# Mutating a minibinder against a Nitrospirota UspA domain

The target is a UspA domain-containing protein from an unclassified Nitrospirota bacterium.

Target sequence: MFRTILVPTDFSSCSRKAYDKAAELAVRFDGKIILMTVVDQRILDSAGRLGLGTKRTVEAAALKETKRLFTRFVKALRDRGRIREEAIVFGAPDAEIAKKAREIRADLIVMGSHGKTGPIDYVLFGSTAEKIVRMTPCPVLTVPL

Starting minibinder: MSERRREIRAALRELAEALIEITEADGKRLDLTGVRRLFGDIIVVEFRRSTDGEVVYISANLN

Nothing here has been measured in the lab: all structures and effects on binding are computed predictions.

## Trial 1: S59P

S59P is predicted to weaken binding greatly. In the starting design, our first baseline, S59 lies in the binder's third strand and pairs backbone to backbone with target V140, with a further hydrogen bond to that residue's backbone. With proline, the binder can no longer be placed reliably on the target. Proline lacks an amide hydrogen and fits poorly within a sheet, so it probably disrupts the pairing of the two strands.

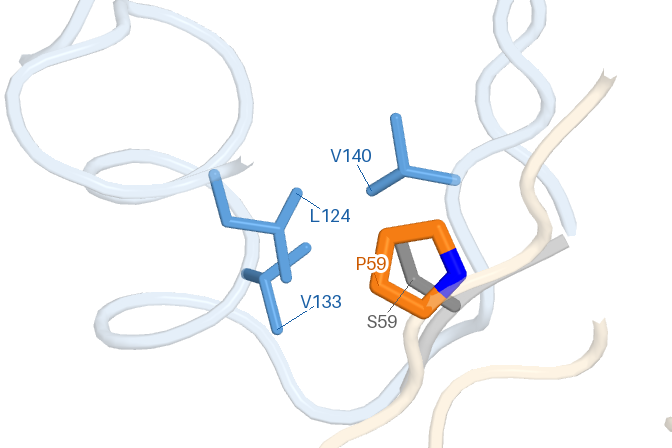
S59P near target L124, V133 and V140, with the old side chain in gray, the new one in orange and target residues in blue. These views use one predicted model apiece and draw its polar contacts as dashes; the text follows the consensus of the predictions, so the two can differ.

## Trial 2: I22T

Computed binding goes down with I22T. The isoleucine, in the binder's helix, rests against target E24, L25 and R28, while threonine reaches only R28. Binder L19 picks up target L25, but binder L15 loses it, and the salt bridge from binder E54 to target K21 disappears. A smaller, more polar side chain seems to cover this stretch of target helix less well.

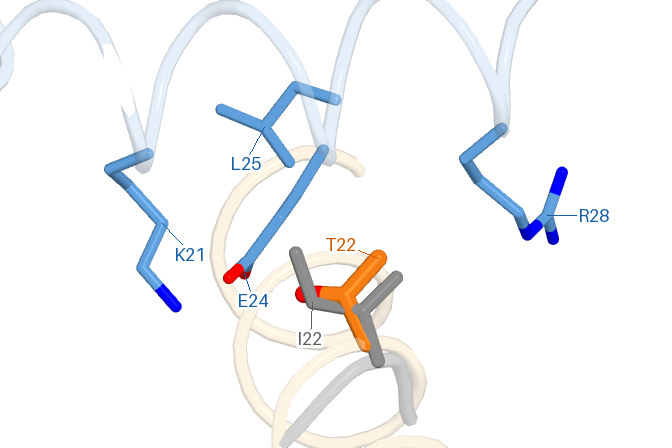
I22T with target K21, E24, L25 and R28.

## Trial 3: V56A

V56A leaves predicted binding about where it was. Valine, in the third strand, leans on target L141, whereas alanine only grazes target L141, T142 and P144. Among other shifts, binder L19 gains target L25 and binder I22 loses target R28. The valine apparently contributes little that a methyl group cannot. The starting design remains the baseline.

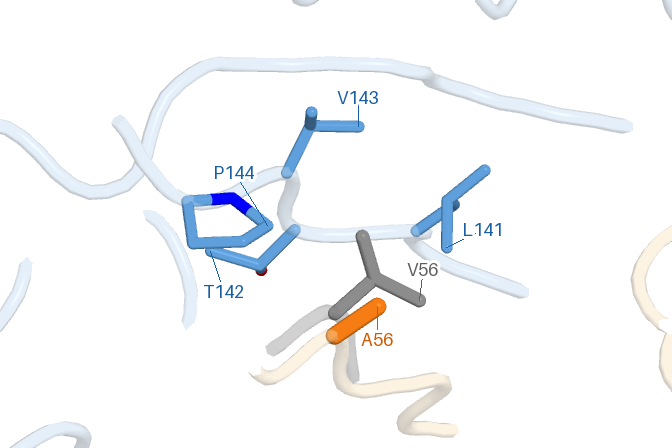
V56A with target L141, T142, V143 and P144.

## Trial 4: E21R

E21R makes a poorer predicted binder. The glutamate in the binder's helix forms a salt bridge with target R28. Arginine still touches R28, but now sets one positive charge beside another, and this switch from attraction to repulsion is the likely cause. Farther away, binder N61 loses its hydrogen bond to the backbone of target R134.

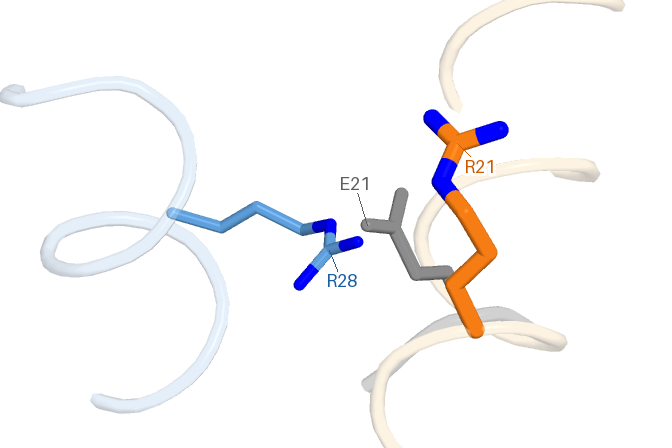
E21R with target R28.

## Trial 5: L12R

The modelled interface deteriorates sharply with L12R. Leucine at this helix position sits against the ring of target P139. Arginine finds no lasting partner on the target, and a new contact between binder F39 and target L124 does not compensate. The site appears to need a nonpolar side chain, and a charge here may also disturb how the helix sits on the binder's own sheet.

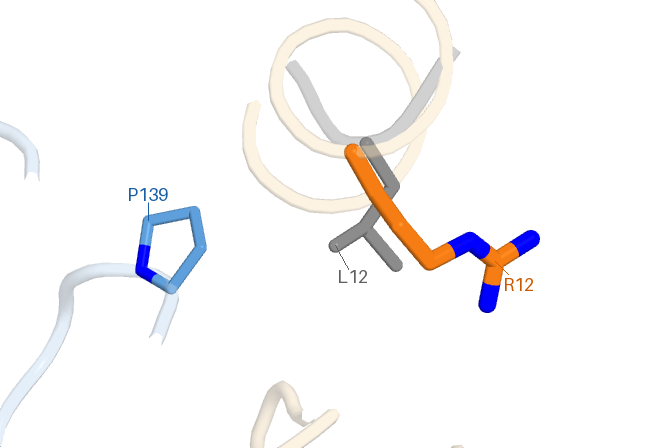
L12R with target P139.

## Trial 6: I8D

With I8D, the modelled interaction gets much weaker. Neither isoleucine nor aspartate at this early helix position keeps a contact with the target, so the effect looks indirect. Binder E14 loses target F2, N61 loses its hydrogen bond to target R134, and F39 rearranges around target R134 and L124. Aspartate is charged and a poor helix former, and may unsettle the fold that positions these residues.

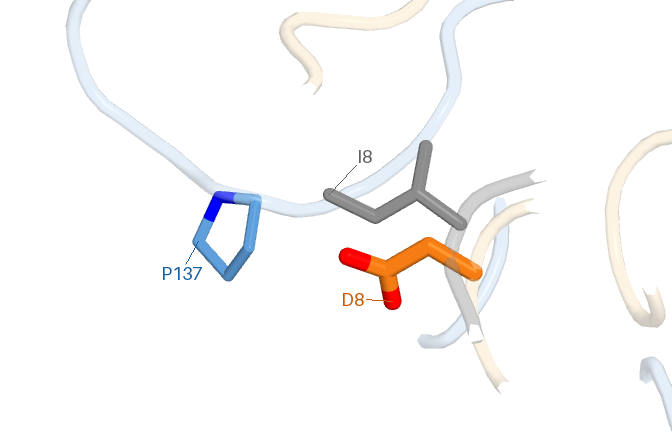
I8D with target P137.

## Trial 7: E14D

E14D is predicted to weaken binding. From the binder's helix, glutamate lies against target M1, F2 and F29, while aspartate only brushes the two phenylalanines. The charge is unchanged, which points to length: the extra methylene probably lets glutamate reach this nonpolar patch. Aspartate's lower helix propensity may add to the cost.

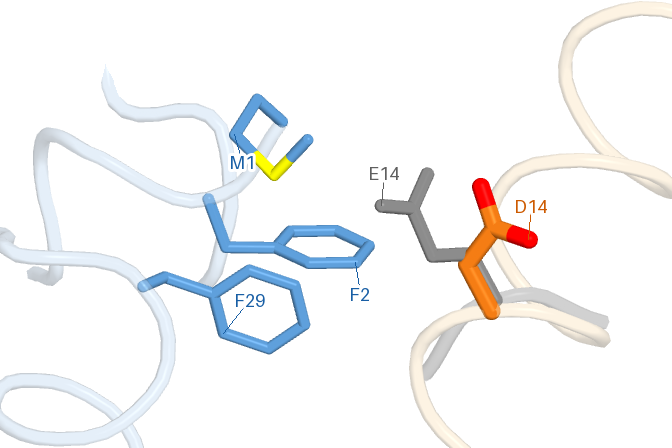
E14D with target M1, F2 and F29.

## Trial 8: A11Y

Computed binding falls with A11Y. The small alanine on the binder's helix touches target M1. Tyrosine instead meets target P139 and hydrogen bonds to the backbone of target D107. A few contacts appear elsewhere, but binder L15 loses target L25 and L108, and binder E14 loses target F2. The bulky ring seems to win its contacts by displacing its neighbors from theirs.

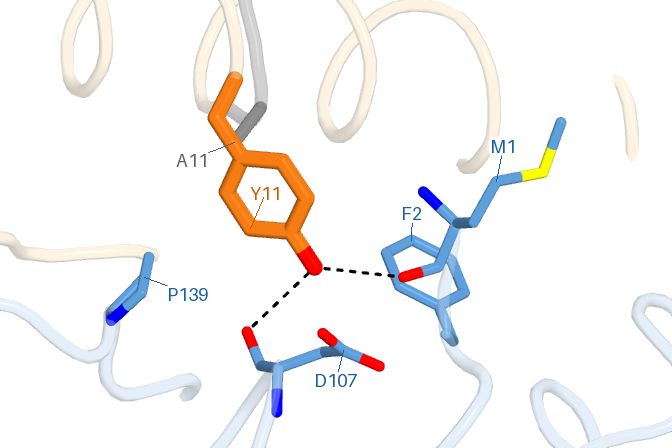
A11Y with target M1, F2, D107 and P139.

## Trial 9: A11P

A11P also yields a poorer predicted binder. Proline keeps target M1 and adds F2, while binder R4 and I8 reach target P137 and P139, respectively. Against that, binder F39 loses target R134, and the salt bridge between binder E54 and target K21 breaks. The local gains do not explain the decline, but proline may bend the helix. Taken with the tyrosine result, this suggests that position 11 suits a small, helix-friendly residue.

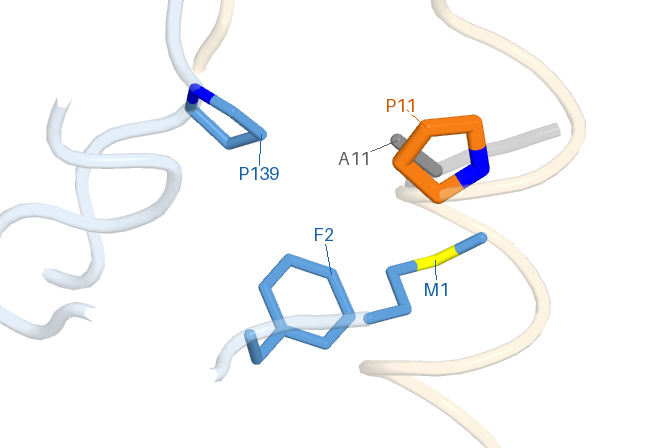
A11P with target M1, F2 and P139.

## Trial 10: V56L

V56L is predicted to strengthen binding. Where valine touches target L141, the longer leucine extends from the third strand to target K21 and V143. Binder L19 gains target L25, binder D26 is no longer close to the like-charged target E24, and the salt bridge from binder E54 to target K21 is lost. All three of those shifts also occur with alanine, which brings no benefit, so leucine's added reach is the likelier explanation. V56L is carried forward as the new baseline.

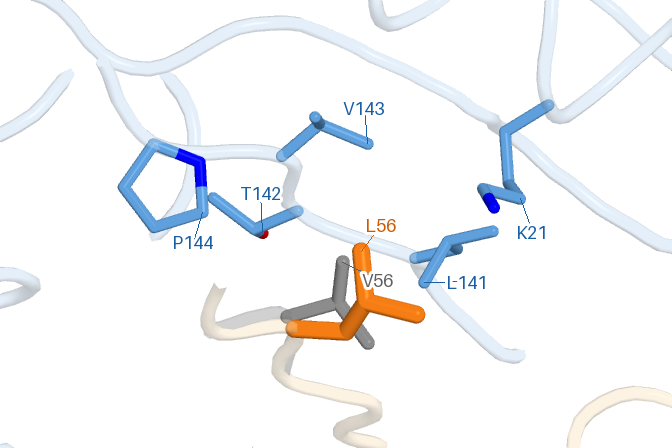
V56L with target K21, L141, T142, V143 and P144.

## Trial 11: E24R

Computed binding drops steeply with E24R. Binder position 24, in the helix, has no persistent contact with the target as either glutamate or arginine. Elsewhere, binder I58 loses target L141 and binder L38 gains target I120. These changes hardly account for so large a loss. The charge reversal may disturb interactions within the binder, but that is conjecture.

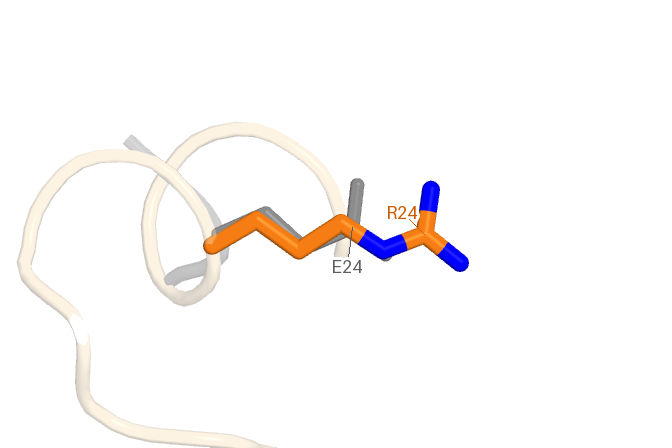
E24R, with no target residue near enough to be drawn.

## Trial 12: V44E

The modelled interaction gets far weaker with V44E. Valine, in the binder's second strand, nestles against target I120 and L124, and glutamate holds on to neither. Binder F39 also loses target F125, and binder L12 loses target P139. A carboxylate is costly to bury among hydrophobic side chains, which probably explains why the binder loosens its grip on this loop.

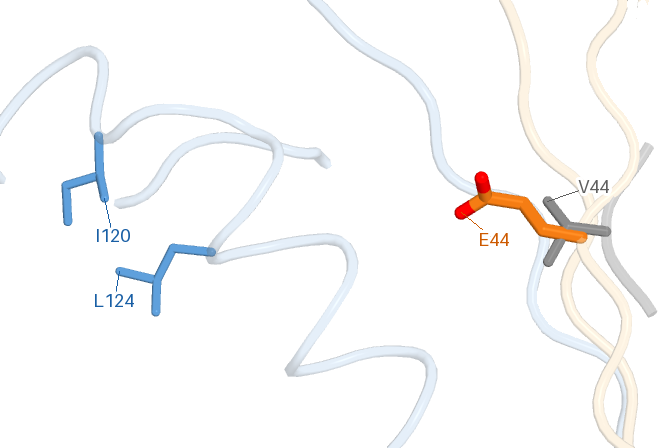
V44E with target I120 and L124.

## Trial 13: L56Y

The modelled interface improves with L56Y. Tyrosine keeps leucine's contacts with target K21 and V143 and adds target P144. Around it, binder T23 gains a hydrogen bond to target K21, and binder R49 trades an unfavorable closeness to that lysine for a hydrogen bond to the backbone of target L145. Binder L38 gains target L124, though L19 loses target L25 and Y57 loses target I120. The broad ring plausibly fills this site more fully, helped by the new polar contacts nearby. The Y56 design becomes the baseline.

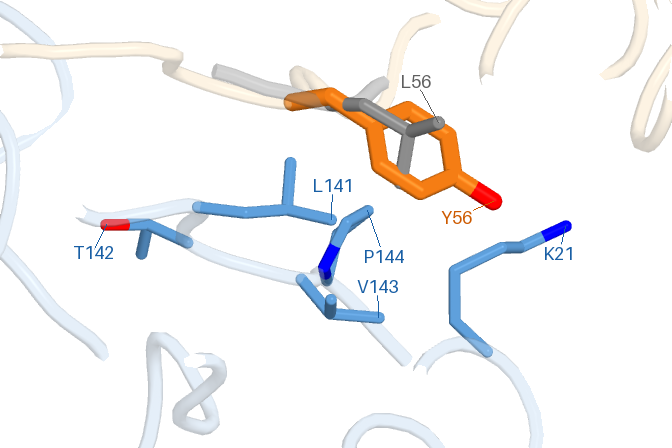
L56Y with target K21, L141, T142, V143 and P144.

## Trial 14: V55I

V55I makes no appreciable difference to computed binding. Both valine and isoleucine merely skim target T142 and P144. Neighboring side chains in a strand point in opposite directions, so position 55 probably faces away from the site that Y56 fills, leaving an extra carbon little to do. The baseline keeps V55.

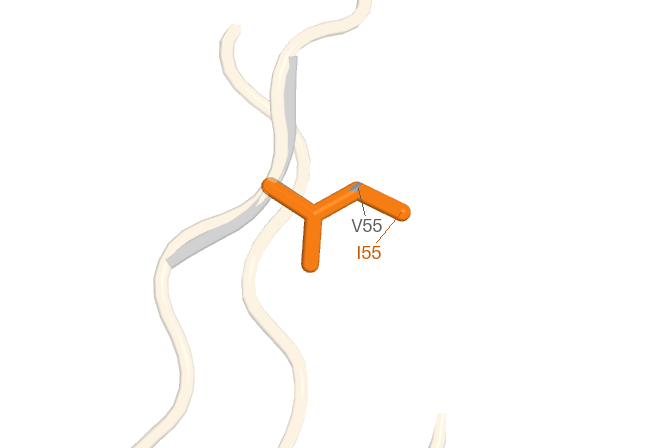
V55I, with no target residue near enough to be drawn.

## Trial 15: E17R

Predicted binding holds roughly steady with E17R. Glutamate at this helix position does not engage the target, and arginine makes only glancing contact with target R28. Unlike the same swap at binder position 21, this one has no salt bridge with the target to break, which may be why it is tolerated. It is not carried forward.

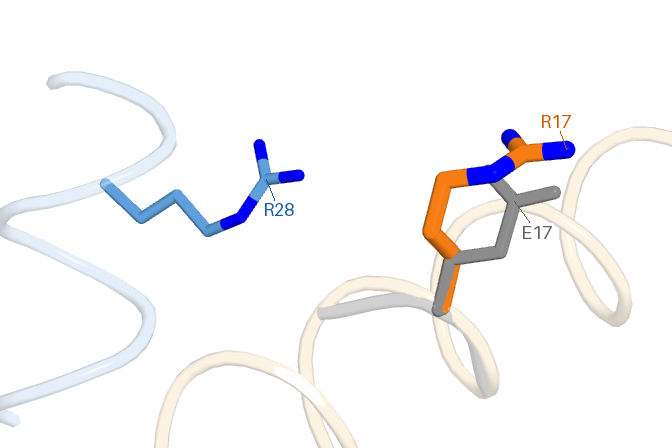
E17R with target R28.

## Trial 16: F39P

F39P is about as good a predicted binder as the baseline. Phenylalanine, in a binder loop, lies against target E130 and R134. Proline gives up that packing, but the backbone at this position hydrogen bonds to target R134, and binder L38 gains target F125. The gains may offset the loss, and loops generally accept proline more readily than helices or strands. The baseline retains F39.

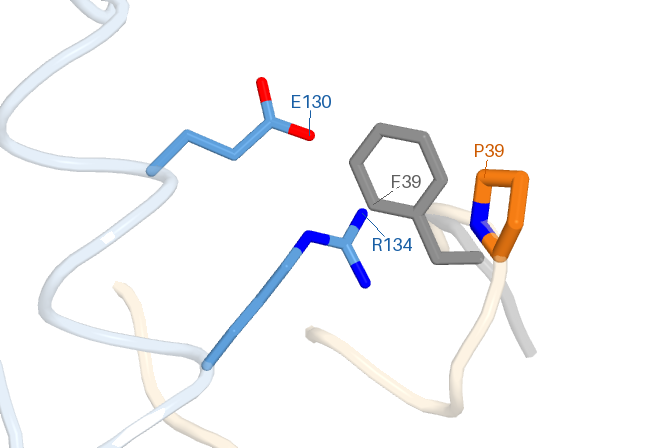
F39P with target E130 and R134.

## Trial 17: E54K

The modelled interaction is essentially unchanged by E54K. This third-strand glutamate has no salt bridge with target K21 in the current baseline and simply touches target P144. Lysine does the same, while binder S59 gains a contact with target V133. Charge seems to matter little here, and the mutation is not kept.

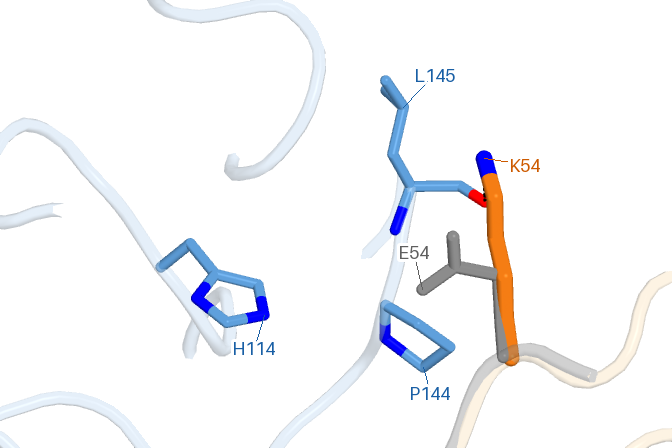
E54K with target H114, P144 and L145.

## Trial 18: S59A

With S59A, computed binding stays about level. Alanine loses serine's additional hydrogen bond to target V140 but preserves the backbone pairing, and its methyl group meets target F125 and V133. Nearby, binder Y57 exchanges packing against target T142 for a backbone hydrogen bond to it. Set beside S59P, this suggests that an intact strand backbone matters more than the hydroxyl. The baseline keeps S59.

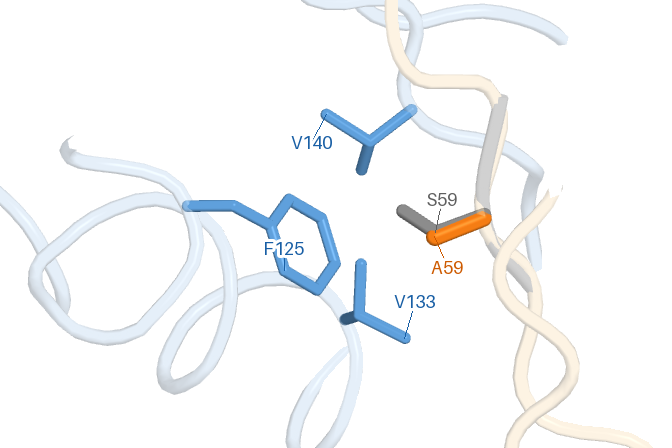
S59A with target F125, V133 and V140.

## The final design

The best design is the one from trial 13. It differs from the start only by V56Y, reached through leucine, yet it is a far better predicted binder, and its interface is modelled with confidence.

Final minibinder: MSERRREIRAALRELAEALIEITEADGKRLDLTGVRRLFGDIIVVEFRRSTDGEVYYISANLN

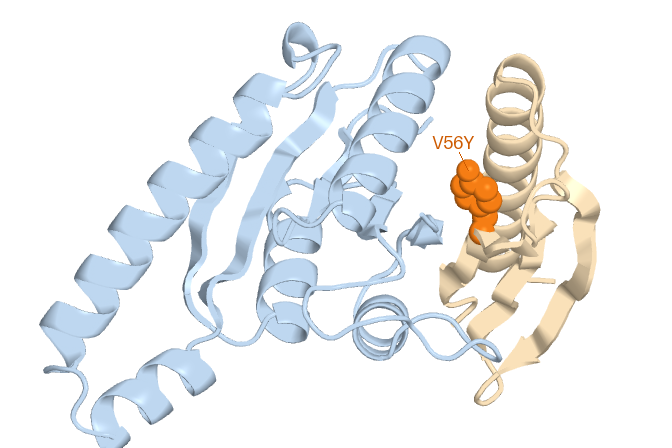
The whole final complex, with the target in pale blue, the binder in pale orange and the changed side chain, Y56, as orange spheres.

## What this target wants from a binder

The predictions favor a binder strand that pairs with the target's own, through backbone hydrogen bonds from binder 57 to target T142 and from binder 59 to target V140. Serine or alanine serves at 59, but proline should be avoided. Binder position 56 does best with a large side chain: leucine reaches target K21 and V143, and tyrosine, the best tried, also covers P144. On the neighboring binder strand, position 44 favors a nonpolar residue such as valine over an acid, facing the target loop that carries I120, L124 and F125.

Along the binder's helix, the predictions favor alanine at 11 beside target M1 and F2, leucine at 12 against target P139, and the reach of glutamate at 14. They also favor an acid at 21 to pair with target R28, and isoleucine at 22 against target E24, L25 and R28. Binder L15 and L19 add hydrophobic contacts, though neither is tested by mutation. Bulk or proline at 11, arginine at 12 or 21, and the shorter substitutes at 14 and 22 all lower computed binding.

Binder positions 17, 39, 54 and 55 tolerate the substitutions tried. Lack of contact does not make a position free to change, however: I8D and E24R both carry large predicted costs, so the models favor keeping isoleucine at binder position 8 and glutamate at 24.